The binder, a nanobody, covers a mostly loop-built surface of a DUF2141 domain-containing protein from the Bacteroidota/Chlorobiota group, where nonpolar side chains lie beside positive charges. The structures and binding effects described here all come from prediction, not measurement.

Target sequence: MKRQFLSILFLLFFVGVFSQTHSLTLEIKGCDNSGGNLMIAGFKGAKDFNKKENSAFNKSEKVENSTLKLSFHNIEEGDYAIAIYHDQNLDNKLNLNQIGIPIEGFGFSGNYSIFKRPKFKDCSFTIRNDTTIVINMHYLWN

Starting nanobody: EVQLVESGGGLVQAGGSLRLSCVASGINIKNNQLAWYRQPPGNERDWVATIIGDITEYADSVKGRFTVSRDNAKNTLYLQMNSLEPEDTATYYCWDQGLDIWGQGTLVTVSS

Predicted structure:
């Protein structure tokens, strides 16, 4: 009898197996419908967000409308911040540590100031269930 | 290679003035969002002022005393600091939003 007390161990194992993941839906508003791509990345933590490195998820999306709606699946629970930039003049290989030249538009999750460097604390939101967030794009002078 | 180089820091008595410069190379700053930050000894880097096109914004602690400007022909960002107080003592950095790059900083010390 392989340790029927292994039942105790299987309980601990099952707790680990029941980790929850969720869907995140982004509604991105105010896009300049002049073409190009949105480069979207989500970061789990201040270190990665502040450096724009090691995104937890990312996507590049062609801009065809002033509003874009897209989803990410299988997202672990936690606090995240999202950075978006619109690259009109792009190569399709831009990663998010190349907040590129020229940058014509940007957006972040949360409640941040367009005059300051965004901090994770000001941009973060919590995923505990299927979540929808709205991100507004800003196009500052040209 | 893109660089931002600050200069103009130094020791000044309270009530005095300094003008900081941030010379950019490798980019044209004409259309960039640029800002000044400062890091007081033992503290976090704090926002001071931002310029976007012709729009300027300031931290409450420096409004009316500091003026941010730029000279596109010299590819240079300026910070005019008047009525300096000992609390203005810090290393001052310029920041380019588009590239998310910093200069190396210039130290301003305001003595009482």

Numbering runs sequentially along each chain, not by an antibody scheme. Every swap is made in the working design, the best binder so far.

## Position 100

Q: The binder's CDR3 Asp100 forms a salt bridge with target Arg117. What does D100I do?

A: The mutant scores far below the working design, with no reliable binding arrangement predicted. Isoleucine cannot pair with arginine's charge, so the lost bridge probably matters.

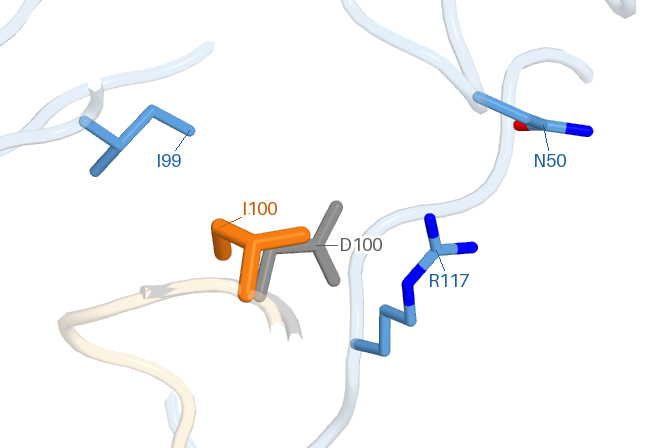
D100I overlaid on the earlier pose near target Arg117, with the old side chain gray, the new one orange and target residues blue. Throughout, dashed lines are the polar contacts of just the one model drawn; the description keeps to bonds found in a majority of the models.

## Positions 50 and 52

Q: In CDR2, Thr50 touches target Phe115 and hydrogen-bonds to its backbone, while Ile52 lies against target Phe115 and Leu140. How do T50N and I52K fare together?

A: They score far below the working design and yield no dependable pose. A charge beside nonpolar residues may be costly, though either swap could be responsible.

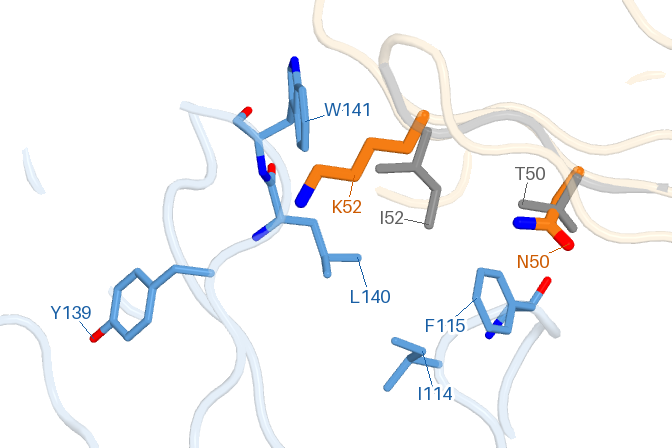
T50N and I52K overlaid on the earlier pose near target Phe115 and Leu140.

## Positions 50 and 98

Q: Thr50 holds target Phe115, and CDR3 Gly98 only grazes target Ile99 and Ile103. What follows from T50F with G98D?

A: This mutant scores far below the working design, its placement uncertain. Phenylalanine lacks threonine's hydrogen-bonding hydroxyl, and aspartate may suit the nearby isoleucines poorly.

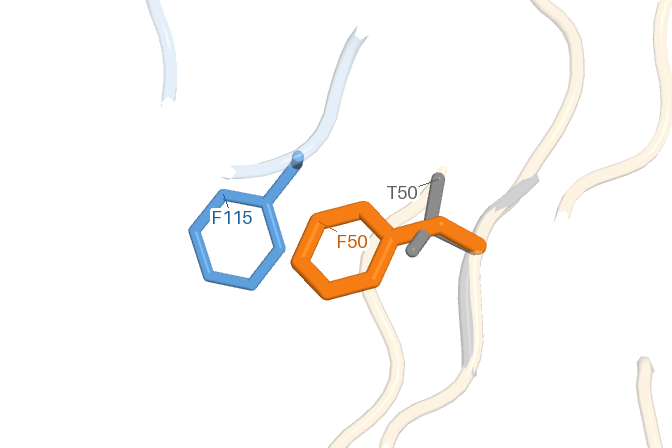
T50F overlaid on the earlier pose beside target Phe115.

## Position 31

Q: CDR1 Asn31 brushes target Trp141 and Asn142. What comes of N31H?

A: It scores about level with the working design and is not kept. His31 rests against target Asn142 and hydrogen-bonds to its backbone, while binder Gln97 gains contact with target Phe106. Contacts at the target's chain end may be worth little.

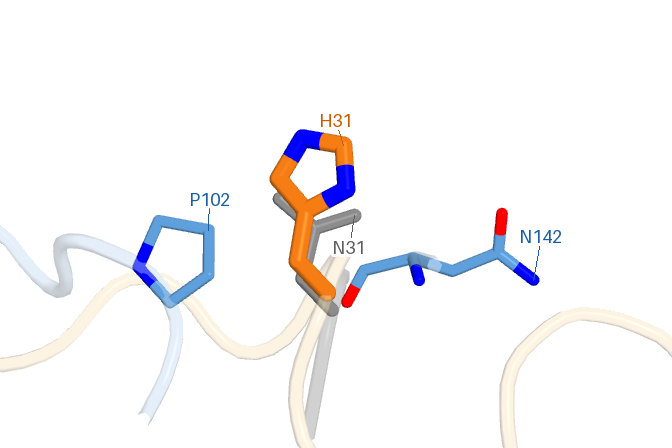
N31H with target Pro102 and Asn142.

## Positions 57 and 98

Q: CDR2 Glu57 leans on target Phe115, and Gly98 skims target Ile99 and Ile103. What about E57W plus G98L?

A: The pair scores far below the working design, without a trustworthy pose. Both add bulk, and position 98 may need glycine's size or flexibility, but neither swap is tested alone.

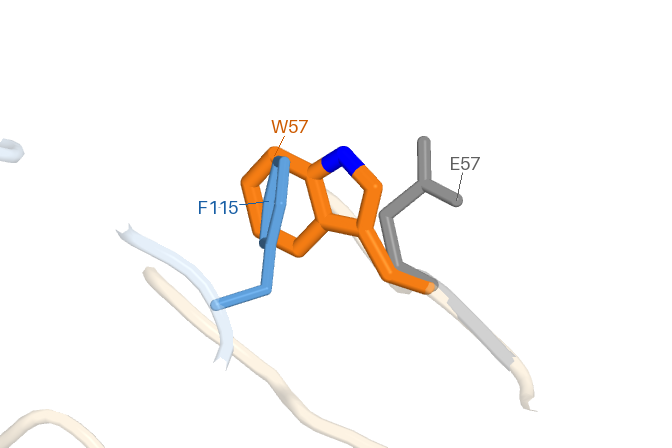
E57W overlaid on the earlier pose beside target Phe115.

## Position 31 again

Q: Asn31 makes only slight contact with target Trp141 and Asn142. How does N31Y compare?

A: It scores far below the working design, and no convincing complex emerges. Histidine is tolerated, so tyrosine may simply be too long, though the contacts do not explain the drop.

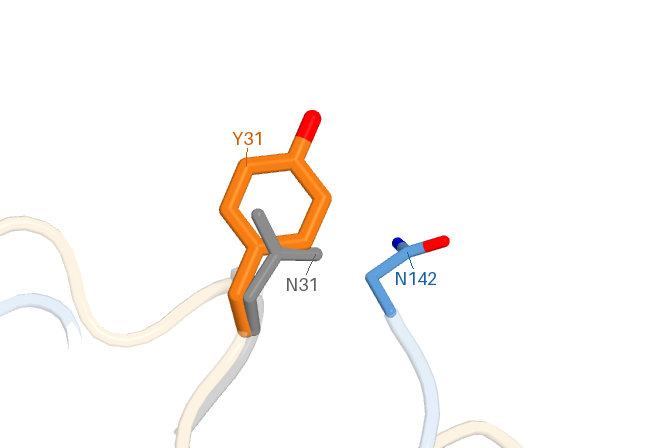
N31Y overlaid on the earlier pose near target Asn142.

## Position 53

Q: CDR2 Gly53 scarcely reaches target Trp141. What happens with G53K?

A: The mutant scores above the working design and replaces it. Lys53 lies against target Trp141, although binder Ile52 loses target Leu140. Lysine's long carbon chain and positive tip both suit an aromatic ring, which probably explains the gain.

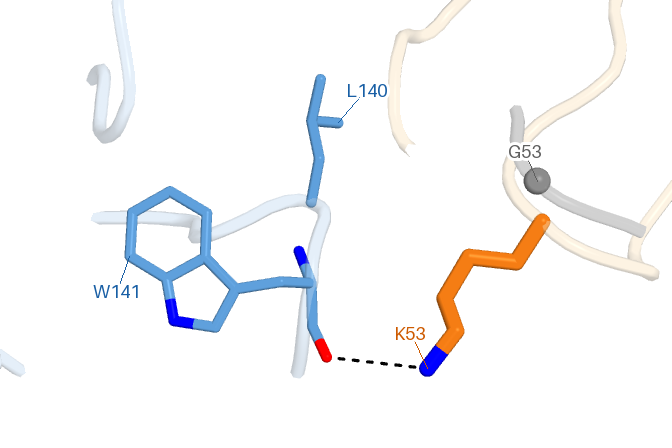
G53K with target Leu140 and Trp141.

## Positions 53 and 99

Q: Lys53 rests on target Trp141, and the binder's CDR3 Leu99 on target Gly100. Where do K53D and L99V lead?

A: Together they score below the working design, so Lys53 stays. Asp53 keeps no stable contact and Val99 only grazes the target's Ile99 to Ile101 stretch, though binder Ile52 regains target Leu140. Both shorter side chains seem to lack reach.

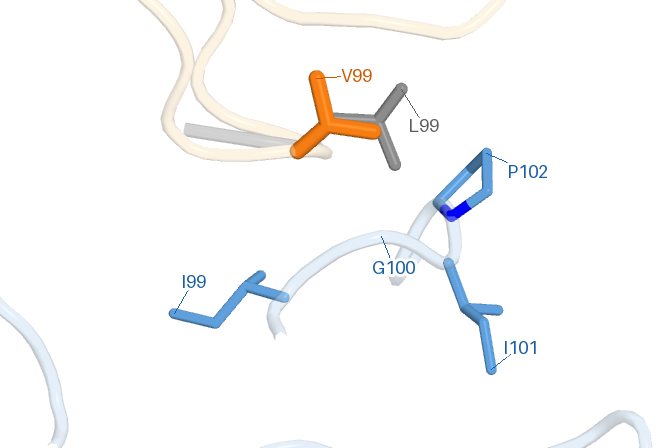
L99V beside target Ile99, Gly100 and Ile101.

## Positions 50 and 99

Q: Thr50 bonds to the backbone of target Phe115, and binder Leu99 meets target Gly100. How does T50R with L99I do?

A: It scores far below the working design and has no well-defined pose. Arginine's bulk and charge near target Lys116 are plausible causes, but L99I may contribute.

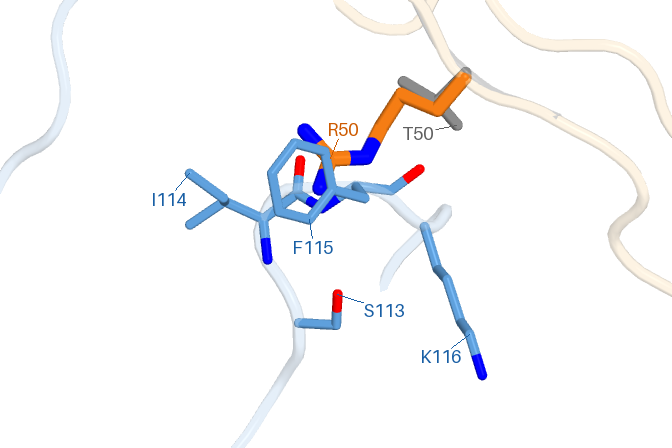
T50R overlaid on the earlier pose near target Phe115 and Lys116.

## Position 97

Q: CDR3 Gln97 now sits against target Phe106. What is the effect of Q97F?

A: Scoring above the working design, this mutant takes its place. Phe97 contacts target Phe106, Phe108 and Pro118. Binder Ile52 recovers target Leu140, while binder Leu99 loses target Gly100. A nonpolar ring likely matches this aromatic patch better than an amide does.

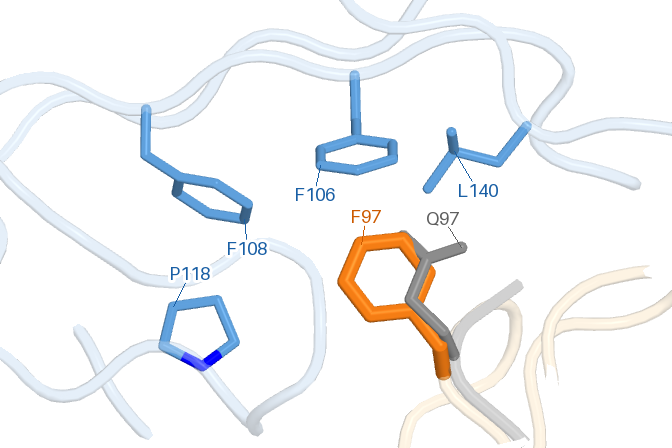
Q97F among target Phe106, Phe108 and Pro118.

## Positions 50 and 52 again

Q: Thr50 and Ile52 both touch target Phe115, and Ile52 also reaches target Leu140. What do T50K and I52R bring?

A: The mutant scores far below the working design, with no credible placement. Two long, charged side chains probably fit this nonpolar surface badly.

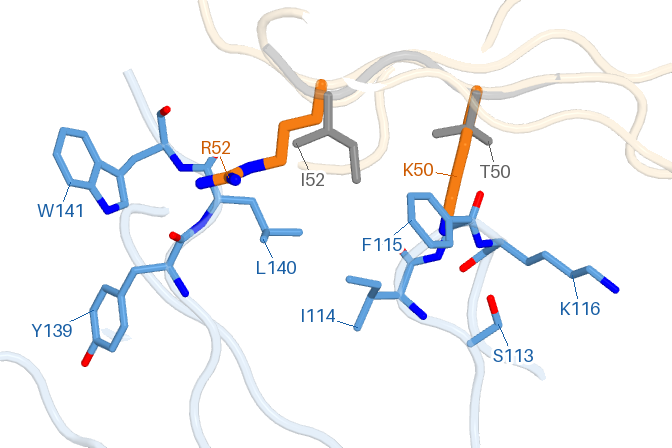
T50K and I52R overlaid on the earlier pose near target Phe115 and Leu140.

## Positions 52 and 97

Q: Ile52 covers target Phe115 and Leu140, and Phe97 meets target Phe106, Phe108 and Pro118. How do I52D and F97Y fare?

A: They score far below the working design, leaving the pose unresolved. Each brings a polar group to a nonpolar contact. Aspartate is the more drastic change, but the hydroxyl could also hurt.

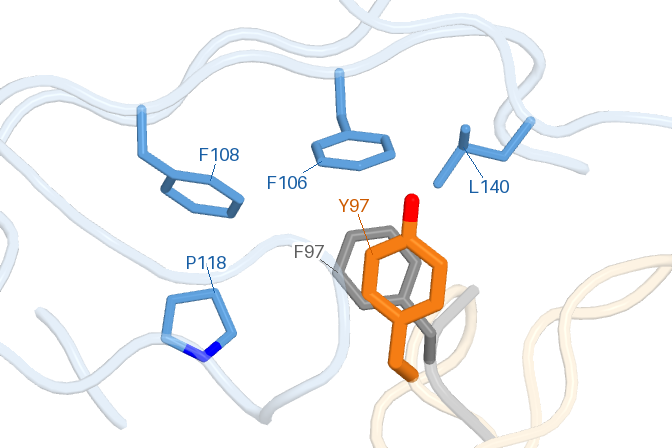
F97Y overlaid on the earlier pose near target Phe106, Phe108 and Pro118.

## Positions 33 and 50

Q: CDR1 Gln33 and Thr50 hydrogen-bond to the backbone of target Ile114 and Phe115, respectively. What results from Q33I with T50I?

A: The combination scores far below the working design, and its docking is unreliable. Neither isoleucine side chain can hydrogen-bond. Every mutant lacking Thr50 fares this way, which suggests that it matters, although each carries a second swap.

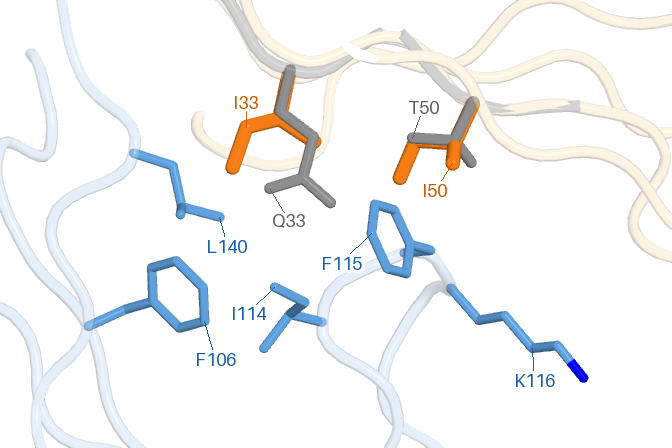
Q33I and T50I overlaid on the earlier pose near target Ile114 and Phe115.

## Positions 33 and 52

Q: Gln33 bonds to target Ile114's backbone, and Ile52 touches target Phe115 and Leu140. What about Q33F with I52V?

A: This mutant scores above the working design and is carried forward. Phe33 nestles among target Phe106, Ile114, Phe115, Leu140 and Trp141, and Val52 meets the last two. Binder Phe97 trades target Pro118 for Tyr85 and Trp141. Broad nonpolar contact apparently outweighs the lost hydrogen bond, with valine perhaps making room, but the credit cannot be divided.

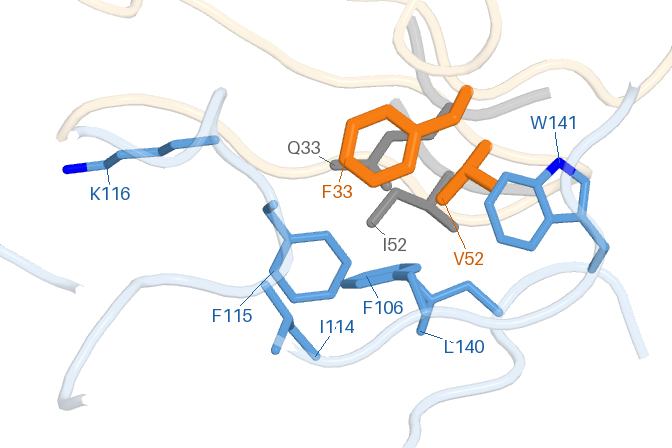
Q33F and I52V with target Phe106, Ile114, Phe115, Leu140 and Trp141.

## Positions 33 and 99

Q: Phe33 fills that nonpolar cluster, and binder Leu99 now touches target Ile99 and Gly100. What do F33Y and L99A change?

A: The mutant scores about even with the working design, which stays. Tyr33 keeps the ring's contacts and adds hydrogen bonds to the backbone of target Ile114, Phe115 and Lys116. Ala99 hardly reaches the target, and binder Trp95 loses target Lys116. Gains and losses may cancel.

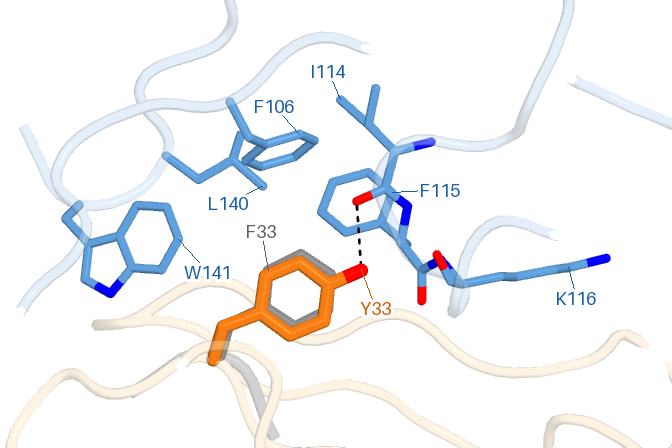
F33Y with target Ile114, Phe115 and Lys116.

## What the target wants

The best design carries Q33F, I52V, G53K and Q97F. It scores far above the start, and its interface is predicted with confidence.

Final sequence: EVQLVESGGGLVQAGGSLRLSCVASGINIKNNFLAWYRQPPGNERDWVATIVKDITEYADSVKGRFTVSRDNAKNTLYLQMNSLEPEDTATYYCWDFGLDIWGQGTLVTVSS

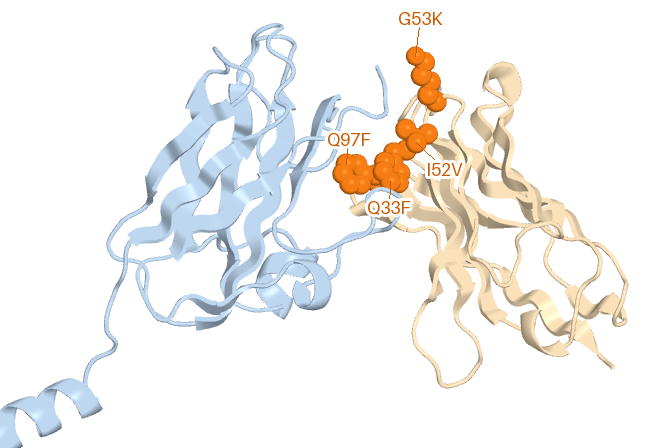
The whole final complex, target pale blue and binder pale orange, with side chains changed from the start as orange spheres.

The predictions favor aromatic rings at binder positions 33 and 97, facing the target's nonpolar patch around Phe106 and Trp141. They also favor a compact nonpolar residue at 52 and lysine at 53, beside target Trp141.

The target's Phe115 to Arg117 loop is the other modelled anchor. Binder Asp100 supplies the salt bridge, and Thr50 a backbone hydrogen bond. Binder Tyr37, Trp47, Trp95 and Trp102 also hold this loop but are never varied.

The predictions argue against isoleucine at 100 and tyrosine at 31. On the weaker evidence of paired swaps, they also discourage replacing Thr50 or Gly98, putting a charge at 52, and shortening Lys53 or Leu99.